Substitutions in an antibody Fv modelled against a Veillonella phage repressor protein

The only cysteine in the target sequence, from a Veillonella phage repressor protein, lies where a helix gives way to a loop, and the starting antibody Fv was modelled against this turn. All structures and effects described here were computed from predicted interfaces, and none was measured.

Target: MDVQALKAKILSCGYNIVEFSDRVGIDRSTFYRRLDKDGNNFTIEEALRIKAVLSLTDSEAYSIFLSK

Starting design: VH: QVQLQESGPGLVKPSETLSLTCTVSGGSITESGNTWGWIRQPPGKGLEWIGSIYSNLRINYNPSLKSRVTISVDTSKNQFSLKMNSMTAADTAVYYCARFRFGVIYDSDNYDLLTDAYWGQGTLVTVSS VL: QSALTQPPSVSGAPGQRVAISCTGSSANIGAGYDVHWYQQLPRTAPKLLIYGNNKRPSGVPDRFSGSQSGTSASLVITGLQPEDEADYFCQSVEDNPVRYVFGTGTKVTVL

Predicted complex (target, then binder):
């Protein structure tokens, strides 16, 4: 997945990583571990929660989670 | 095309509150992906970010100014506003409102067309007794 | 306070190359946050010149280019022209807390 794009989108919605992890219900240390592994370990449920909180379009979610 | 215009008094007395409004036209303040900011520039000096409000209505403030700054939005008027308490001569500056769209917006093959930054003309605010 | 340091001024003759450094830290540029550049002509608002480290908006000439490495960024102007005389600011972001950080600014003088 595109970690830099995810971080940029989180920031563009006014969150830091700590605030965002709390908002999506993912422990902050777990969230950082997901990012460190190129985001490959996010579950489908976690990705759907991220999509909902960031109001990602289907194209945006595809570009972040499924392309590259 | 989005346009921004600052309005408010050009002169403020020491210790009083500055109140500025930014009117947005050519786009909606609640449109996804937008960051709406207040930035100031003292005469002959650099740019200082004051704070931003996002399309989801979250607000971030410059920590150095946070104790005396309030940013608000009126979505029905397509406006966002700045209040800054306890003004001093050091607060004399040109105040800008701006719209930023940076980060990931993959709405199709048109990603680059969605990344931009537009600034208002700026309004000089002088703090003088 | 600014987190990004720029030289106060650079100068060059028409047709020459000038470079403007933007030095950040591990909290902003070094954390992988993009660098954007603004051109500010005298008595006007800033205008976006470079975004995403190295991308040009429509209408910006290709003689403007940006780059990023480590904790720093650079703006390069080739084929310097009289209308390039302006102030130039870099900008990035920090996320703990979230803040927009601007460079100290560089005045470009065309000789």
């Amino acid at each position: 997945m595109d970690v830099q794009a995810l971080k940029a989108k989180i920031l563009s919605c006014g969150y830091n990583i700590v605030e965002f992890s709390d908002r999506v219900g993912i422990d902050r240390s777990t969230f950082y571990r997901r990012l460190d592994k190129d985001g490959n370990n996010f579950t489908i449920e976690e990705a759907l929660r991220i999509k909902a909180v960031l109001s990602l379009t289907d194209s945006e979610a595809y570009s972040i989670f499924l392309s590259k | 095309q989005v346009q921004l215009q600052e309005s408010g008094p050009g002169l403020v007395k020491p210790s009083e509150t500055l109140s500025l409004t930014c009117t947005v036209s050519g786009g909606s303040i609640t449109e996804s992906g937008n960051t709406w900011g207040w930035i100031r520039q003292p005469p002959g000096k650099g740019l200082e970010w004051i704070g931003s409000i996002y399309s989801n209505l979250r607000i971030n403030y410059n920590p150095s100014l946070k104790s005396r700054v309030t940013i608000s939005v009126d979505t029905s008027k397509n406006q966002f506003s700045l209040k800054m308490n306890s003004m001093t001569a050091a607060d004399t500056a040109v105040y800008y409102c701006a719209r930023f769209r940076f980060g990931v917006i993959y709405d199709s093959d048109n990603y680059d067309l969605l990344t931009d930054a537009y600034w208002g003309q700026g309004t000089l605010v002088t703090v003088s007794s | 306070q600014s987190a990004l340091t720029q030289p106060p001024s650079v100068s060059g003759a028409p047709g020459q190359r000038v470079a403007i450094s933007c030095t950040g830290s591990s909290a902003n540029i070094g954390a992988g946050y993009d660098v954007h550049w603004y051109q500010q002509l005298p008595r006007t608002a800033p205008k976006l010149l470079i975004y995403g480290n190295n991308k040009r908006p429509s209408g910006v000439p290709d003689r403007f280019s940006g780059s990023q490495s480590g904790t720093s960024a650079s703006l390069v102007i080739t084929g310097l022209q009289p209308e390039d005389e302006a102030d130039y600011f870099c900008q990035s972001v920090e996320d703990n807390p979230v803040r927009y950080v601007f460079g100290t600014g560089t005045k470009v003088t065309v000789l």

Heavy- and light-chain residues carry the prefixes H: and L: and are numbered sequentially along each chain; target residues have no prefix. Each mutant was made from, and compared with, the best design so far, called the reference.

The first mutant was H:Tyr54→Glu + L:Tyr33→Ile. The CDR-H2 tyrosine had covered Ser12, Cys13 and Gly14, and the CDR-L1 tyrosine had rested on Leu11. Binding was predicted to be far worse, and no reliable complex emerged. Removing both rings, and putting a charge against the uncharged helix end, may have cost too much packing.

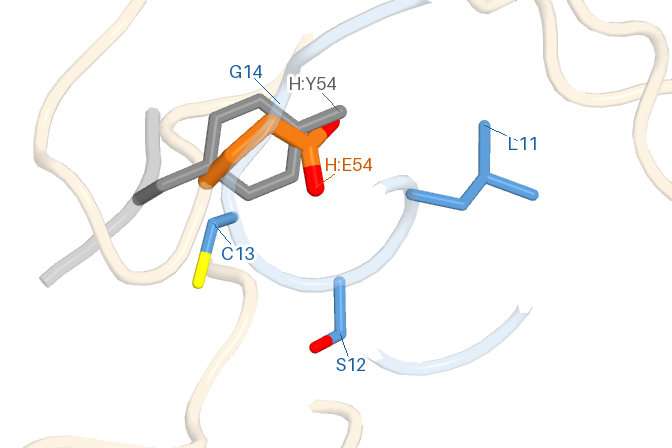
H:Tyr54→Glu beside Ser12, Cys13 and Gly14, with old side chains in gray, new ones in orange and target residues in blue. These views use one predicted model apiece and draw its polar contacts as dashes; only those that persist from model to model count as bonds in the text.

H:Ser32→Thr + H:Tyr54→Asn changed the same CDR-H2 tyrosine and a CDR-H1 serine that had grazed Lys9. The predicted effect was strongly negative. The Fv could not be placed with confidence, and the lost ring was the likelier cause, given how little the serine had touched.

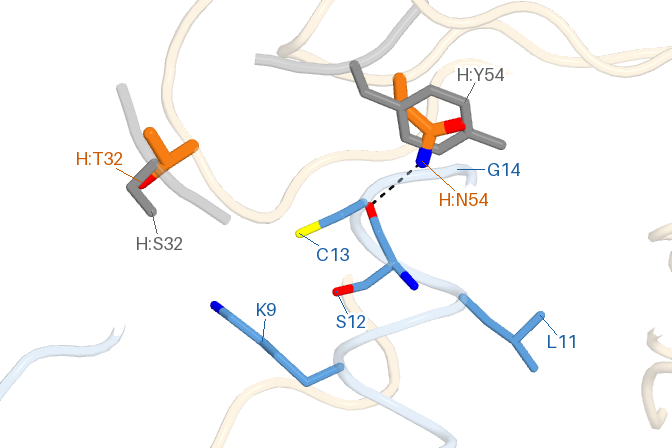
H:Ser32→Thr + H:Tyr54→Asn with Lys9 and Leu11 through Gly14.

In H:Val104→Ala + L:Asp95→Gly, the CDR-H3 valine had lightly touched Lys9 and Glu60, while the CDR-L3 aspartate had lain against Asn16 and hydrogen-bonded to it through its own backbone. This was a much poorer predicted binder, with an uncertain orientation. Glycine retains the backbone groups but may have loosened the loop presenting them.

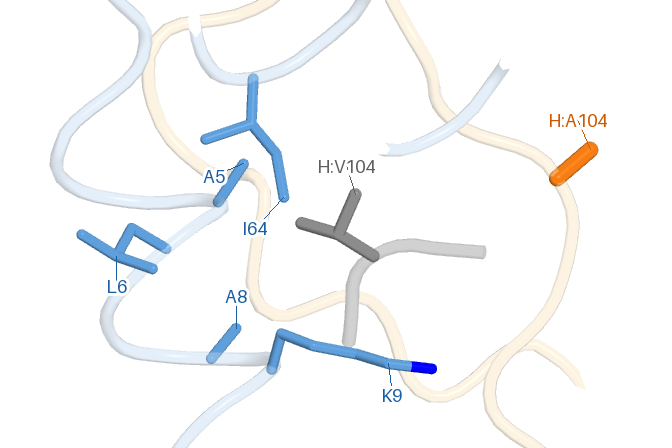
H:Val104→Ala near Ala5, Ala8, Lys9 and Ile64.

H:Asn60→Arg + H:Tyr106→Pro replaced a CDR-H2 residue skimming Gly14 and a CDR-H3 ring lying against Glu60. The modelled interface deteriorated sharply, leaving no dependable arrangement. Arginine might have crowded the turn, or proline distorted CDR-H3.

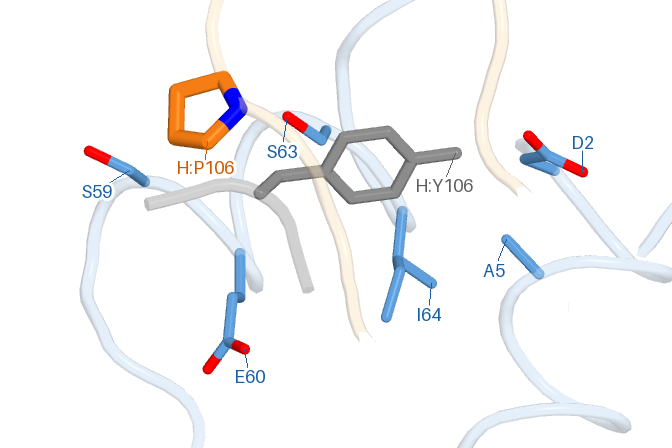
H:Tyr106→Pro near Glu60, Ser63 and Ile64.

H:Asp112→Asn + H:Thr115→Tyr altered CDR-H3 positions that had no persistent contact with the target. The mutant was predicted to bind better and became the reference. Neither new residue held a steady contact, but the Fv shifted: H:Thr35 bonded to the Ser12 backbone, H:Phe102 met Ser12 and H:Tyr111 met Ser63, while the backbone of L:Ala31 released Lys7. The benefit appeared indirect, perhaps from a reshaped loop or less negative charge facing Asp2 and Glu60.

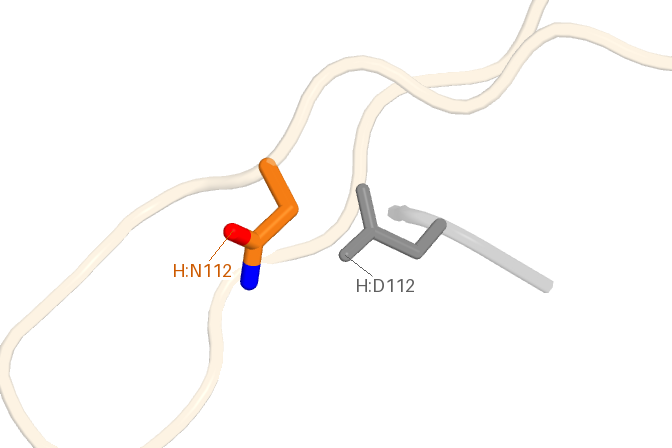
H:Asp112→Asn, with no target residue near enough to draw.

Next came H:Asn56→Val + H:Tyr106→Met. The CDR-H2 asparagine had hydrogen-bonded to the Cys13 backbone, and the tyrosine by then leaned on Tyr62. Predicted binding was much worse, and the models gave no trustworthy complex. Valine cannot supply that side-chain bond and methionine lacks a flat ring, so either loss could have mattered.

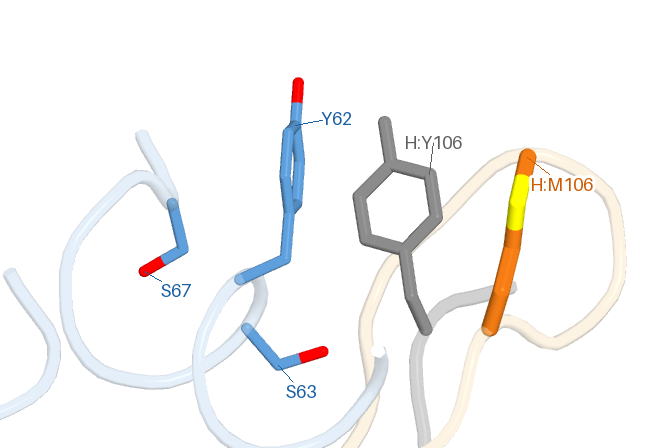
H:Tyr106→Met with Tyr62, Ser63 and Ser67.

H:Ser32→Ala + H:Tyr111→Ala trimmed a serine that had brushed Leu54 and Ser55, and a tyrosine that had bonded to Asp2 and lain across Asp2, Ala5 and Ser63. Predicted binding was essentially unchanged, and the reference was kept. H:Ala32 lost steady contact, H:Ala111 only grazed Ser63, and H:Phe102 traded Ser12 for Ala5. The tyrosine's contacts therefore seemed dispensable or easily offset.

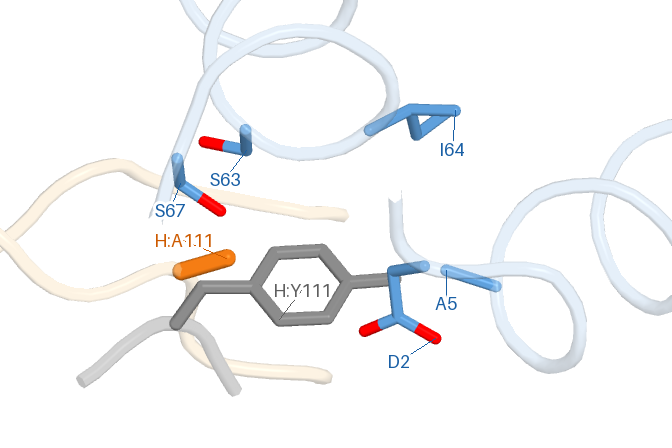
H:Tyr111→Ala with Asp2, Ala5 and Ser63.

H:Asn60→Met + H:Val104→Trp + L:Asp34→Ser changed residues with only glancing contacts: the asparagine with Gly14, the valine with Ala5, Glu60 and Ser63, and the CDR-L1 aspartate with Gln4. The result was a far poorer predicted binder. Yet tryptophan spread over Ala5, Glu60, Ser63 and Ile64, serine bonded to Gln4, and methionine still skimmed Gly14. H:Tyr54 also reached Leu11 and H:Ser55 bonded to Ser12, though H:Arg58 left Tyr15. These contacts did not explain the decline, although the bulky indole may have strained the fit.

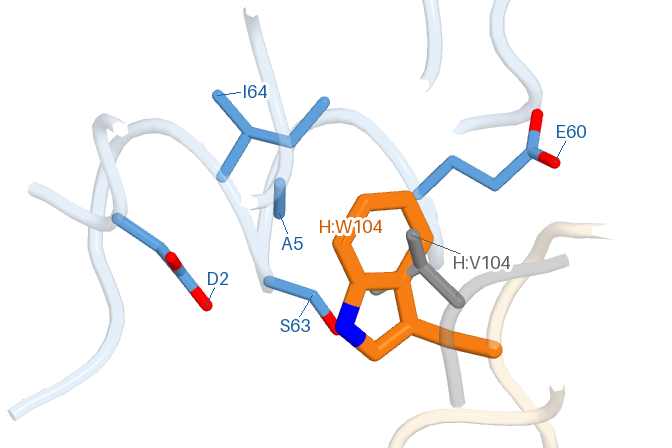
H:Val104→Trp among Ala5, Glu60, Ser63 and Ile64.

In H:Gly33→Asn + H:Leu113→Tyr, the CDR-H1 glycine had just reached Lys9 and the CDR-H3 leucine had sat on Ala8. The modelled interface improved, and both swaps were carried forward. Asparagine hydrogen-bonded to Lys9, and tyrosine extended over Gln4, Ala5 and Ala8. H:Phe102 gained Lys9, and L:Asp34 settled against Gln4 with a hydrogen bond. The small alanines probably left room for a ring, while the lysine gained a polar partner.

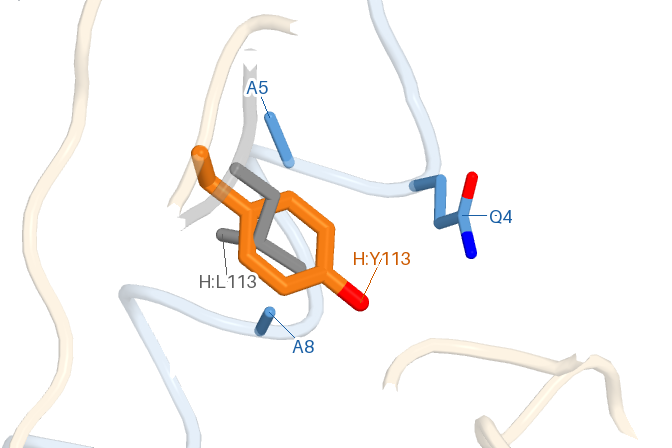
H:Leu113→Tyr with Gln4, Ala5 and Ala8.

H:Asn112→Tyr + H:Tyr113→Leu replaced that ring and the neighbouring asparagine, which now touched and hydrogen-bonded to Asp2. The predicted effect was negative. H:Tyr112 found no stable partner, leucine rested only on Ala5, and the contacts of H:Val104 with Glu60 and L:Asp34 with Gln4 disappeared. This suggested that a small polar residue followed by an aromatic one suited the start of the helix.

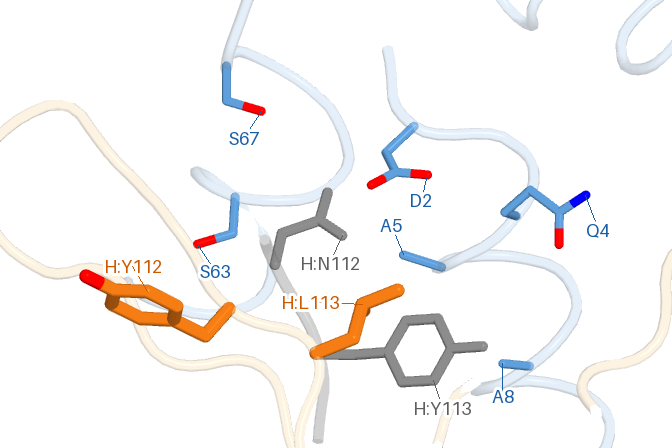
H:Asn112→Tyr + H:Tyr113→Leu with Asp2, Gln4, Ala5 and Ala8.

H:Tyr54→Asn + H:Val104→Arg + L:Val93→Ile targeted the ring over Ser12, Cys13 and Gly14, a valine now against Glu60 and Ile64, and a CDR-L3 valine on Leu11. This mutant was predicted to bind far worse. Asparagine kept the tyrosine's neighbours and bonded to the Ser12 backbone, isoleucine stayed on Leu11, and arginine turned to a salt bridge with Asp2. L:Tyr33 gained Lys7 and L:Asp95 gained Ile17, while H:Tyr113 lost Gln4. The new polar bonds may have been poor compensation for lost nonpolar surface.

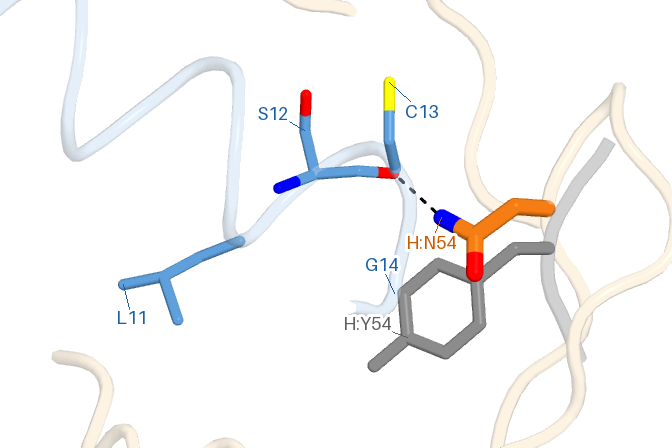
H:Tyr54→Asn with Leu11, Ser12, Cys13 and Gly14.

H:Asn110→Gly + L:Tyr100→Gln changed CDR-H3 and CDR-L3 residues that had faintly touched Lys68 and Leu11, respectively. The modelled interface deteriorated. Neither replacement made lasting contact, and H:Phe102 came away from Ser12. The original residues may have served mainly to support their loops.

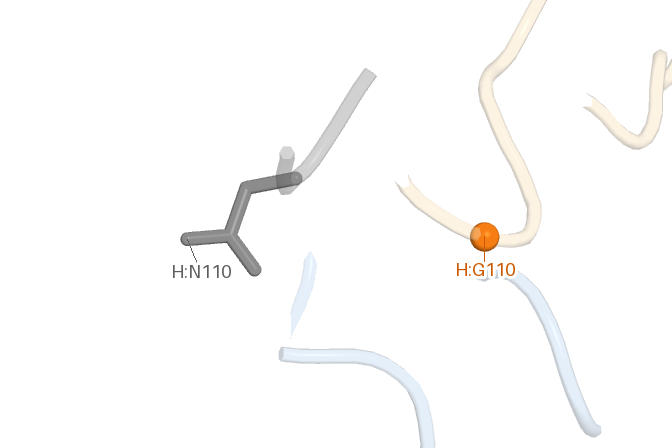
H:Asn110→Gly, with no target residue within drawing range.

Before H:Thr35→Pro + L:Asp34→Asn, the CDR-H1 threonine had only grazed Ser12 in this reference, whereas the aspartate had been seated against Gln4 and bonded to it. The pair gave a poorer predicted binder. Proline pressed against Ser12, but asparagine scarcely met Gln4, which H:Tyr113 also lost. New contacts from the L:Gly32 backbone to Gln4 and from L:Tyr33 to Lys7 apparently did not compensate. A weaker hold on Gln4 or a constrained CDR-H1 could have been responsible.

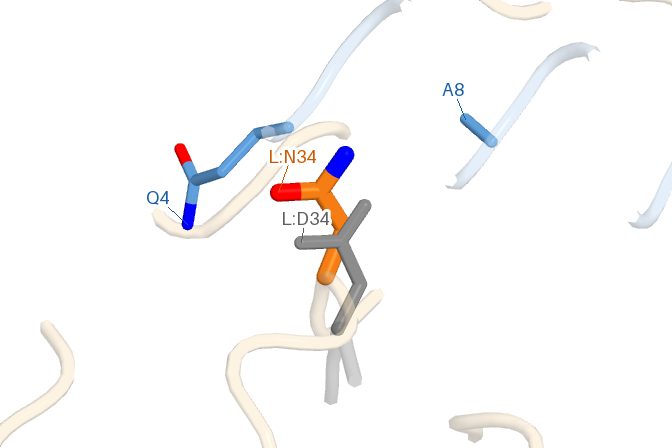
L:Asp34→Asn with Gln4 and Ala8.

H:Tyr54→Glu + H:Tyr113→Met + L:Pro97→Leu removed the rings covering Ser12 through Gly14 and Gln4, Ala5 and Ala8, along with a CDR-L3 proline at the edge of Asn16. The predicted effect was severely negative, and the complex could not be modelled reliably. Losing aromatic cover at both ends of the helix was a plausible cause.

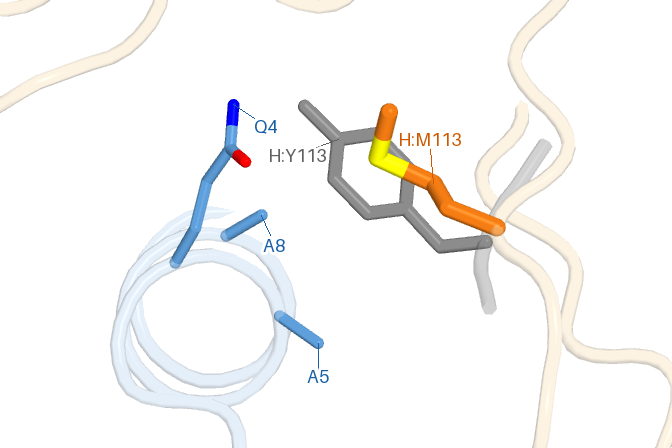
H:Tyr113→Met with Gln4, Ala5 and Ala8.

H:Phe102→Leu + H:Gly103→Thr + H:Asp116→Glu lay entirely in CDR-H3, and of these residues only the phenylalanine had steadily touched the target, at Ala8, Lys9 and Ser12. Binding was predicted to be better, and the mutant became the reference. Leucine kept those partners, threonine brushed Glu60, and glutamate made no steady contact. H:Val104 gained Ala5, Lys9 and a bond from its backbone to Glu60, although H:Tyr113 lost Ala5. Together the swaps probably seated the loop more closely between the helices.

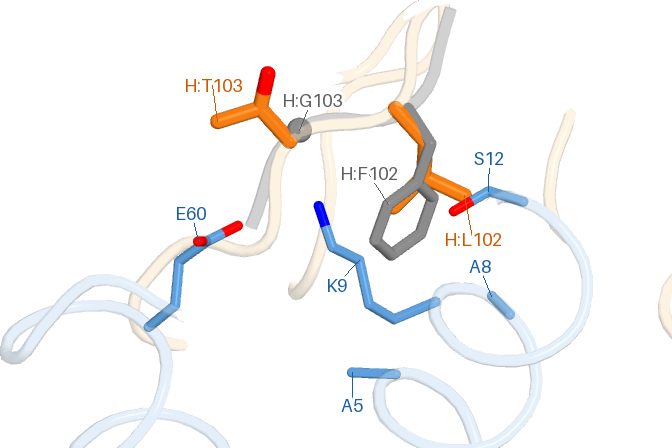
H:Phe102→Leu + H:Gly103→Thr with Ala8, Lys9, Ser12 and Glu60.

This last reference was the best design overall, with a confidently modelled interface and far better predicted binding than the start. It carried H:Gly33→Asn + H:Phe102→Leu + H:Gly103→Thr + H:Asp112→Asn + H:Leu113→Tyr + H:Thr115→Tyr + H:Asp116→Glu.

Final design: VH: QVQLQESGPGLVKPSETLSLTCTVSGGSITESNNTWGWIRQPPGKGLEWIGSIYSNLRINYNPSLKSRVTISVDTSKNQFSLKMNSMTAADTAVYYCARFRLTVIYDSDNYNYLYEAYWGQGTLVTVSS VL: QSALTQPPSVSGAPGQRVAISCTGSSANIGAGYDVHWYQQLPRTAPKLLIYGNNKRPSGVPDRFSGSQSGTSASLVITGLQPEDEADYFCQSVEDNPVRYVFGTGTKVTVL

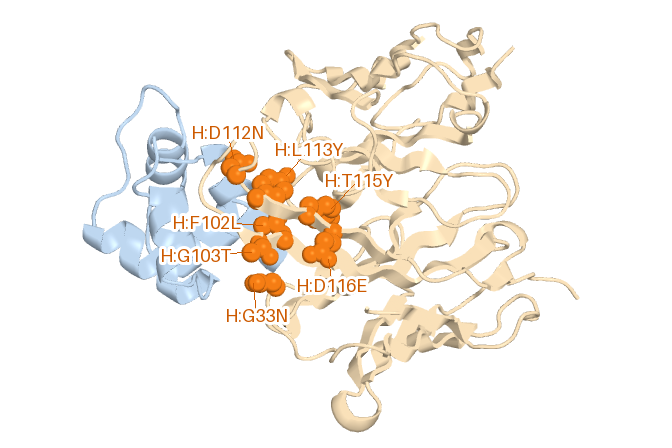
The final complex, with the target in pale blue, the Fv in pale orange and side chains differing from the start as orange spheres.

No swap was tested alone, so the preferences remained inferences. At the cysteine turn, the predictions favored an aromatic H:Tyr54 surrounded by hydrogen-bond donors to the target backbone (H:Thr35, H:Asn56, H:Arg58 and H:Asn60), with H:Arg58 also pairing with Glu19. Along the helix, they favored the H:Tyr113 ring over Gln4 and Ala8, compact nonpolar H:Leu102 and H:Val104, and polar partners for Asp2, Gln4 and Lys9 (H:Asn112, L:Asp34 and H:Asn33). H:Tyr106 covered Tyr62, L:Tyr33 and L:Val93 supplied nonpolar surface for Leu11, and L:Asp95 and L:Val98 met Asn16. Predicted binding fell in every mutant that replaced H:Tyr54, H:Tyr106, H:Tyr113 or L:Asp34, or that put alanine, tryptophan or arginine in place of H:Val104, making these the changes to avoid.